Student: The target is a transmembrane protein from Rhodopirellula.

Target sequence: MDSFSKTPRFVLKADGLPIGPDTVPSNRETETQVVFGFSSKEHYDAFQKVCSDPVTPYPLVKGYLQNQVEESGGRLQLVMLDADSPTQEVCPAATFQATLTSIEGSSDTVPVSHQLNFDGESLRYDVRRVEPRASAPASG

Starting nanobody, numbered sequentially along its chain: QVQLQESGGGLVQAGGSLRLSCAVSGISVRVATIYWYRQAPGKQRELVAIINIPSGKNYADSAKGRFTISRDNTKNTVYLQMDNLKPEDTAVYYCNARRGNTEYWGQGTQVTVSS

Backbone model:
Amino acid sequence: MDSFSKTPRFVLKADGLPIGPDTVPSNRETETQVVFGFSSKEHYDAFQKVCSDPVTPYPLVKGYLQNQVEESGGRLQLVMLDADSPTQEVCPAATFQATLTSIEGSSDTVPVSHQLNFDGESLRYDVRRVEPRASAPASG
Amino acid sequence: QVQLQESGGGLVQAGGSLRLSCAVSGISVRVATIYWYRQAPGKQRELVAIINIPSGKNYADSAKGRFTISRDNTKNTVYLQMDNLKPEDTAVYYCNARRGNTEYWGQGTQVTVSS
């Protein structure tokens, strides 16, 4: 899994809110907030093609991320990056804070901090932290 | 105030069909994930079907090919069409709506399949 992905620039909205998948809570203490995020029109168009309902592309704006981070209450908050479908089997994710930092710094990339795996038994996403800057396996 | 009301349960002979409804108020079925669960006496509640907004329908192995989940956004209602019913499908069926941290349950509707 790559350590960086393209900075998301868009979300998809239904009823005025960014849509995202449900997750299986890690350690059962807080639920993870996830929204689908897209770096380009090509990516959100591909995703929309497999949606059963209308959704509207909308810019992923700095103000939204700032407000969400301020209201987090310790909740893990992730952007699921450039998914091909709402049931993408494996997808990288970045935190809202990392995404906000990337947008504020006008960066084209965002550090990947998590991996989302679709769980066919619960029909939700399992959230796993990815070790930052993983290198070749250390000997011994 | 969010409320879920199941209906459509009843007694049916094996091989028959039923359509369950989950009427939702206070939250749009377009922005929530809707689940159907069932619970037979003395057993744990088990997932039957999910409709994941914006996109997808998924089914437990026991329901695949026989059950169909669907949604009517104008009536704010989710359905479970159950065909080729078997005595093993006898249970109380619940709908559940989830949006973010918040989860809502209906009171359930009884389905009884006689042999």
């Amino acid at each position: 899994m790559d350590s960086f992905s393209k900075t998301p620039r868009f979300v998809l909205k239904a009823d005025g809110l960014p849509i995202g998948p449900d997750t299986v809570p890690s350690n059962r203490e807080t639920e993870t907030q996830v929204v689908f995020g897209f770096s380009s029109k090509e990516h959100y168009d591909a995703f929309q093609k497999v949606c059963s309902d209308p959704v509207t592309p909308y810019p992923l704006v700095k103000g939204y991320l700032q407000n969400q981070v301020e209201e987090s209450g310790g909740r893990l908050q992730l952007v699921m990056l450039d998914a091909d479908s709402p049931t993408q089997e494996v997808c990288p994710a970045a935190t809202f804070q990392a995404t906000l930092t990337s947008i504020e710094g006008s960066s084209d990339t965002v550090p990947v901090s998590h991996q989302l795996n679709f769980d066919g038994e619960s029909l939700r996403y399992d959230v796993r932290r990815v070790e930052p800057r993983a290198s070749a396996p250390a000997s011994g | 105030q969010v409320q879920l009301q199941e209906s459509g349960g009843g007694l049916v002979q094996a091989g028959g069909s039923l359509r369950l409804s989950c009427a939702v108020s206070g939250i749009s079925v377009r922005v929530a994930t809707i689940y159907w669960y069932r619970q037979a006496p003395g057993k744990q509640r088990e997932l039957v079907a999910i409709i994941n907004i914006p996109s997808g329908k998924n089914y437990a192995d026991s329901a695949k090919g026989r059950f169909t989940i669907s949604r009517d956004n104008t009536k704010n209602t989710v359905y479970l069409q159950m065909d080729n019913l078997k005595p093993e499908d006898t249970a109380v069926y619940y709908c559940n709506a989830r949006r973010g941290n918040t989860e809502y349950w209906g009171q359930g509707t009884q389905v009884t399949v006689s042999s």

Tutor: All structures and binding outcomes here come from computation rather than measurement.

Student: The first candidate changes the binder by Ile50Gly, Asn52Tyr and Gly100Lys. Ile50 rests on target Leu123, Asn52 has no consistent partner, and Gly100 grazes target Glu31. What happens?

Tutor: It ranks lower, so the start remains the running best. The model cannot place it reliably. Glycine may give up useful hydrophobic contact with target Leu123, but any of the changes could be responsible.

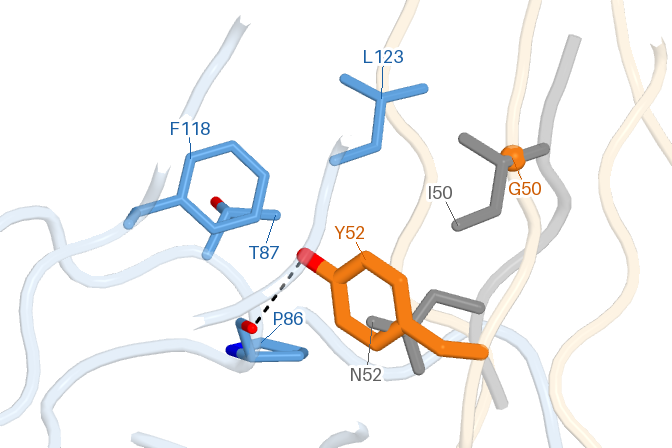
Asn52Tyr and Ile50Gly near target Phe118 and Leu123, with old side chains gray, new ones orange and target residues blue. Throughout, dashed lines are the polar contacts of just the one model drawn; the text follows the consensus of the predictions, so the two can differ.

Student: What about Tyr35Asp with Asn101Glu? Tyr35 hydrogen-bonds to target Asp22 and Arg124, while Asn101 brushes target Glu31 and Arg75.

Tutor: The candidate is about level by the score, and neither change is kept. Its binding geometry is uncertain, so the tie does not show that the tyrosine is dispensable.

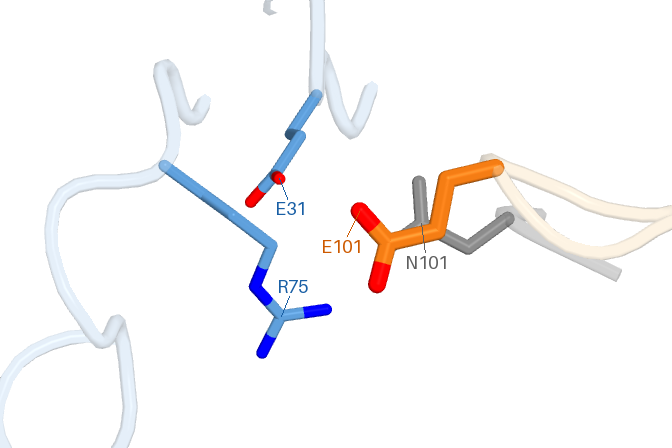
Asn101Glu beside target Glu31 and Arg75.

Student: And Arg99Tyr with Gly100Leu, in CDR3? The old residues only skim target Leu17 and Glu31, respectively.

Tutor: This is a better predicted binder and becomes the running best. Leu100 lies against target Gln33, and Tyr99 lightly touches target Leu17 and Pro18. Binder Val31 gains contact with target Leu17, while binder Arg98 loses its salt bridge to target Glu31. The added packing may outweigh that loss.

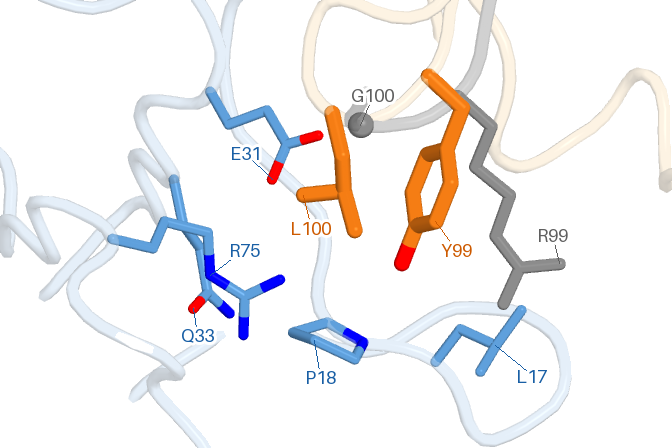
Gly100Leu and Arg99Tyr with target Leu17, Pro18 and Gln33.

Student: How do Tyr99Val and Asn101His fare? Tyr99 has those light contacts, and Asn101 now hydrogen-bonds to target Thr23 and the backbone of target Thr32.

Tutor: They make binding less likely, by the model, and are dropped. No dependable pose emerges. Valine may be too short, or histidine may fit poorly where asparagine sat.

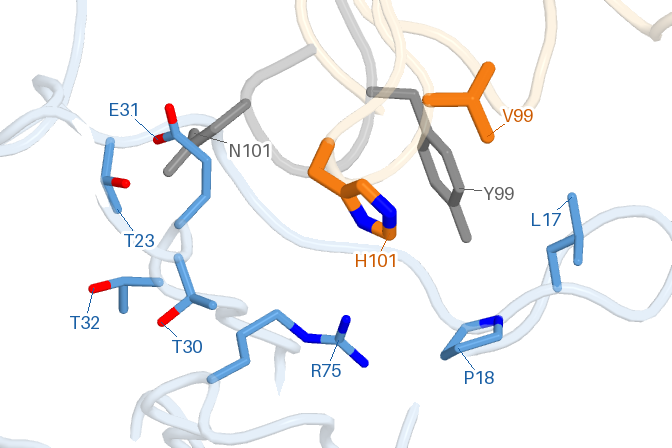
Asn101His and Tyr99Val with target Pro18, Thr23 and Thr32.

Student: Suppose that same hydrogen-bonding residue takes Asn101Asp, alongside Gly56Asn, where the glycine has no regular contact?

Tutor: The ranking is essentially unchanged, and the running best stays. Asp101 leans on target Glu31 without the old hydrogen bonds. Asn56 reaches target Thr87, and binder Asn58 bonds to the backbone of target Gly120. Gains and losses may cancel.

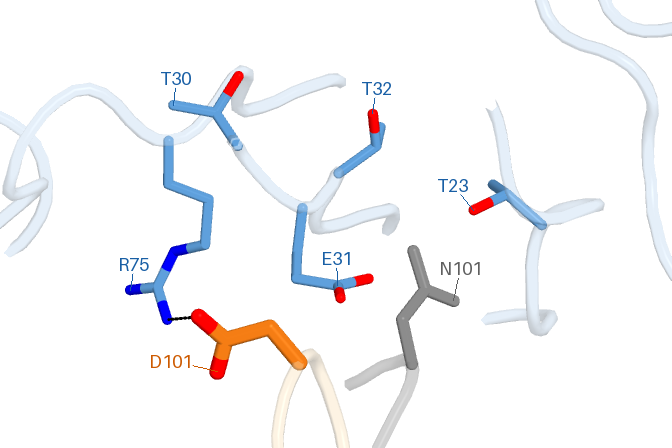
Asn101Asp among target Thr23, Glu31 and Thr32.

Student: In CDR1, Ser28 hydrogen-bonds to target Asp15. What does Ser28Tyr do alone?

Tutor: It gives a poorer predicted binder and is set aside. The placement is uncertain, but tyrosine carries its hydroxyl much farther out than serine, so it probably cannot make the same bond.

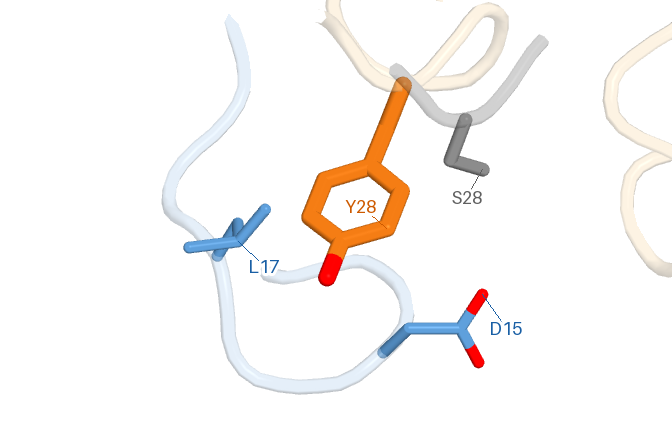
Ser28Tyr near target Asp15 and Leu17.

Student: Next are Ile53Val and Ser55Gly in CDR2. Ile53 grazes target Ala14, Ile19, Asp53 and Val55, and Ser55 lacks a stable partner.

Tutor: That pair is inferior by the score and is not kept. Yet Val53 sits against target Ile19, the Gly55 backbone bonds to target Ser52, and binder Arg98 gains a salt bridge to target Asp22. These contacts do not explain the decline.

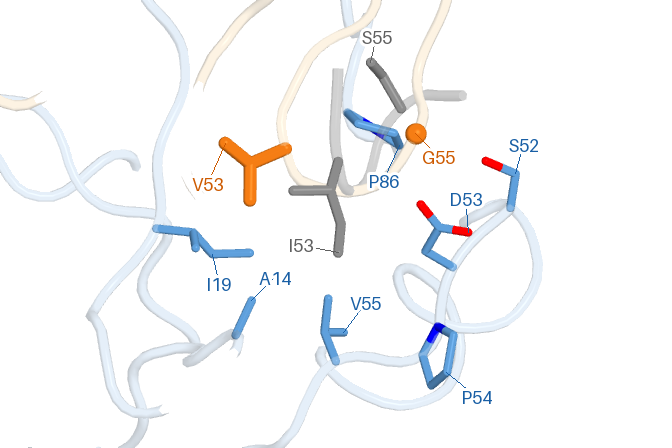
Ile53Val and Ser55Gly with target Ile19, Ser52 and Asp53.

Student: What if that lightly engaged isoleucine grows, through Ile53Phe, together with Thr33Lys? Thr33 hydrogen-bonds to target Asp22.

Tutor: The candidate ranks lower, leaving the running best in place. It has no trustworthy pose. Lysine could complement aspartate's charge, but either larger side chain might crowd the interface.

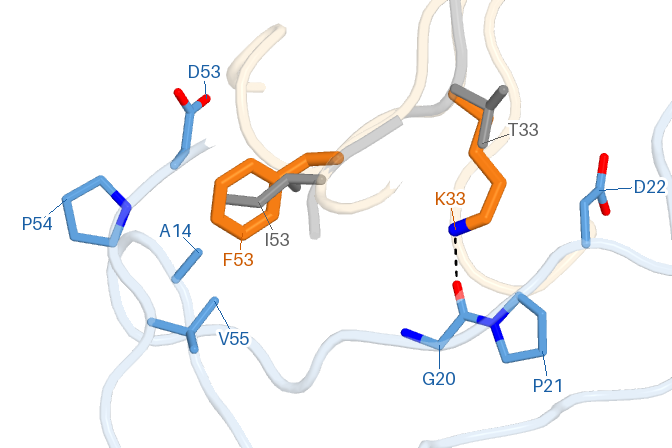
Ile53Phe and Thr33Lys near target Ala14, Asp22 and Asp53.

Student: Binder Pro54 nestles among target Ile19, Phe36, Phe47, Cys51 and Pro86. How does Pro54Leu compare?

Tutor: It is superior by the score and is carried forward. Leu54 contacts target Cys51 and Pro86. Leucine may suit this hydrophobic pocket, or removing proline may relax the loop, though the contacts alone show no obvious gain.

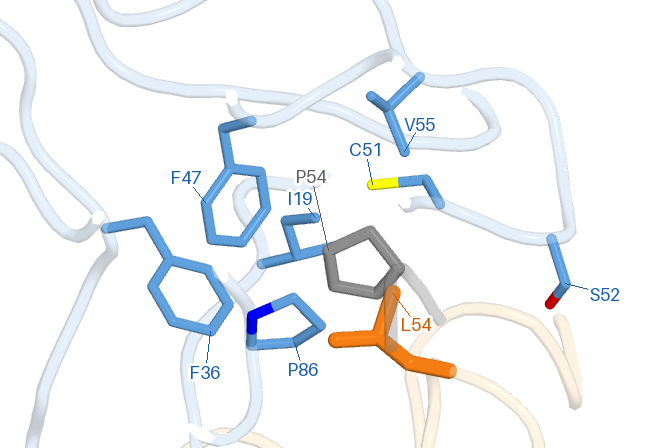
Pro54Leu among target Phe36, Phe47, Cys51 and Pro86.

Student: And Thr33Asn with Asn101Gly? Thr33 still bonds to target Asp22, and Asn101 to target Thr23 and Thr32.

Tutor: By the model, this candidate is more likely to bind, so both changes stay. Asn33 keeps the bond to target Asp22 and also presses against it, while Gly101 merely skims target Glu31 and Thr32. Binder Asn58 gains a bond to the backbone of target Gly120, and binder Asn73 loses one to target Asp53. A closer fit around target Asp22 may help, but neither change is isolated.

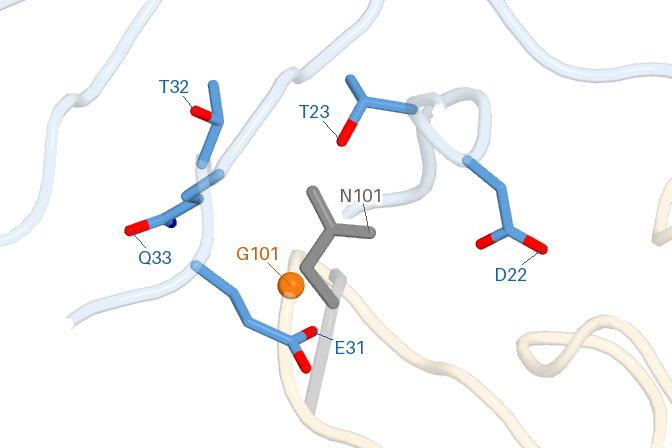
Asn101Gly beside target Thr23, Glu31 and Thr32.

Student: Now consider Val31Thr and Tyr99Lys. Val31 lies against target Ala14, Leu17 and Ile19, and Tyr99 bonds to the backbone of target Pro18.

Tutor: The result is a far poorer predicted binder, and both are discarded. Without a reliable pose, I can only infer that a hydroxyl is unwelcome in that nonpolar patch, or that lysine cannot replace tyrosine's bond.

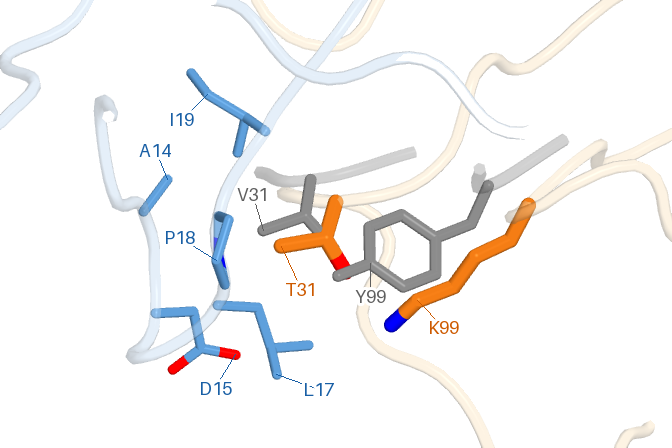
Val31Thr and Tyr99Lys with target Ala14, Leu17, Pro18 and Ile19.

Student: What of Arg98Tyr and Gly101Gln? Arg98 touches target Asp22 and the like-charged Arg124, and forms a salt bridge with target Glu31. Gly101 has only its glancing contacts.

Tutor: They rank far lower and are not adopted. Tyr98 contacts target Asp22 and hydrogen-bonds to target Glu31, and Gln101 meets target Glu31, Gln33 and Arg75. However, the salt bridge is gone, and CDR1 loses packing against target Asp15 and Ile19. New contacts in one loop may be unseating another.

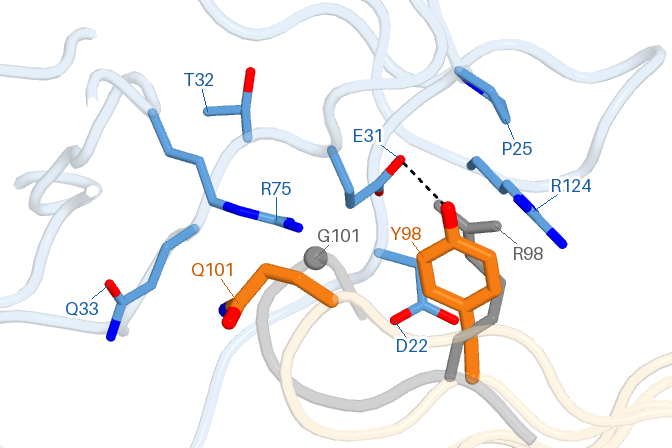
Arg98Tyr and Gly101Gln with target Asp22, Glu31, Gln33 and Arg75.

Student: Ile53Val returns, paired with Thr102Asp. Ile53 now rests on target Ile19 and Gly20, and the Thr102 backbone bonds to target Glu31. How does it go?

Tutor: This is a far better predicted binder and the new running best. Val53 keeps contact with target Ile19. Asp102 forms a salt bridge with target Arg75, which also bonds to the backbone of binder Leu100. The salt bridge from binder Arg30 to target Asp15 is lost, as is binder Asn33's bond to target Asp22. Since Ile53Val earlier belonged to a lower-ranking pair, the new charge pairing is the likelier cause, although the backgrounds differ.

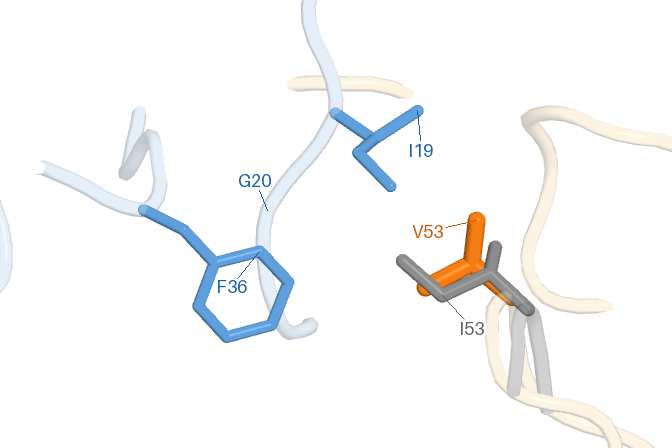
Ile53Val near target Ile19, Gly20 and Phe36.

Student: How about Ile50Leu and Leu100Tyr? Ile50 contacts target Ser122 and Leu123. Leu100 contacts target Pro18 and Gln33, besides making that backbone bond.

Tutor: The candidate is far inferior by the score, so the running best holds. Leu50 retains only target Leu123. Tyr100 touches target Gln33 and bonds to the backbone of target Pro18, but binder Tyr99 loses its own bond there, and the link from position 100 to target Arg75 disappears. The tyrosines may compete, and leucine's different branching may also cost something.

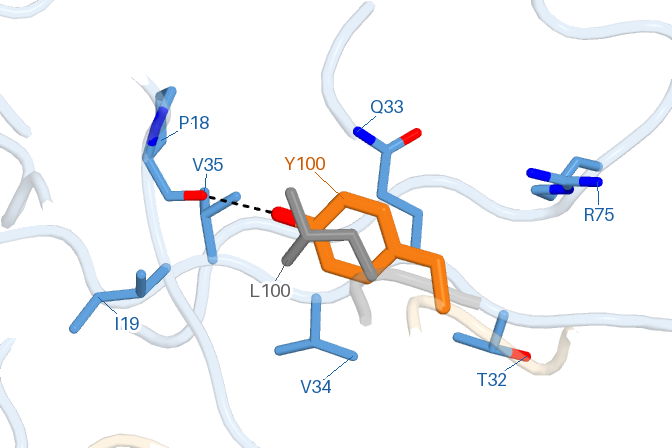
Leu100Tyr among target Pro18, Gln33 and Arg75.

Student: And Asn52Thr, Ser55Leu and Gly56Val? Asn52 and Gly56 just brush target Leu123, while Ser55 hydrogen-bonds to target Asp53.

Tutor: Together they rank higher and are kept. Thr52 and Val56 settle against target Leu123, with Val56 also reaching target Thr87. Leu55 lies along target Ser52 and Asp53, and binder Arg30 regains its salt bridge to target Asp15. Broader CDR2 packing plausibly repays the lost hydrogen bond.

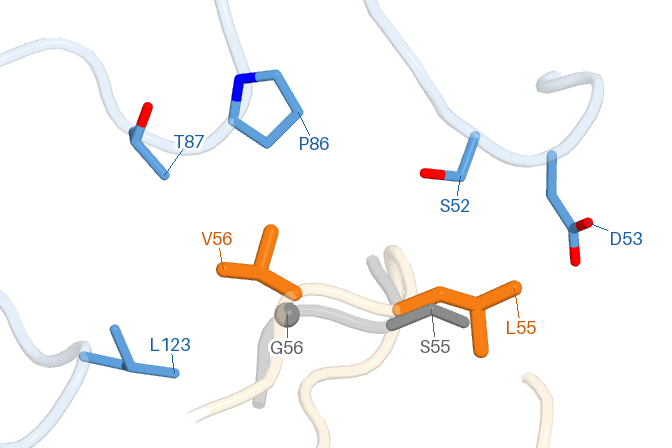
Ser55Leu and Gly56Val with target Ser52, Asp53, Thr87 and Leu123.

Student: Which design is best overall?

Tutor: That one, which ranks far higher than the start and has a confidently predicted interface. It carries Thr33Asn, Asn52Thr, Ile53Val, Pro54Leu, Ser55Leu, Gly56Val, Arg99Tyr, Gly100Leu, Asn101Gly and Thr102Asp.

Final sequence: QVQLQESGGGLVQAGGSLRLSCAVSGISVRVANIYWYRQAPGKQRELVAIITVLLVKNYADSAKGRFTISRDNTKNTVYLQMDNLKPEDTAVYYCNARYLGDEYWGQGTQVTVSS

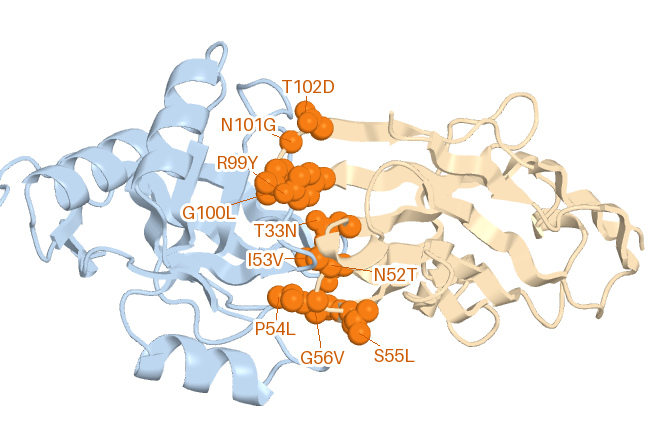
The whole final complex, with the target pale blue, the binder pale orange and side chains that differ from the start as orange spheres.

Student: So what does this target want from a binder?

Tutor: The predictions favor a largely aliphatic CDR2. Binder Leu54 sits against target Phe36, Phe47 and Pro86, and is the only improvement shown by a single change. Binder Ile50, Thr52 and Val56 gather around target Leu123. Binder Val31, Val53 and Leu100 cover the nonpolar patch around target Ile19.

Around these, they favor matched polar partners: binder Ser28 and Arg30 for target Asp15, binder Asn33 and Tyr35 for target Asp22, and binder Tyr99 for the backbone of target Pro18. Binder Arg71 pairs with target Asp53, and binder Asp102 with target Arg75.

They disfavor tyrosine at binder position 28. With less certainty, because the changes came in groups, they also argue against a polar residue at 31, lysine at 33, aromatic rings at 53, 98 or 100, and replacing Ile50 or Tyr99.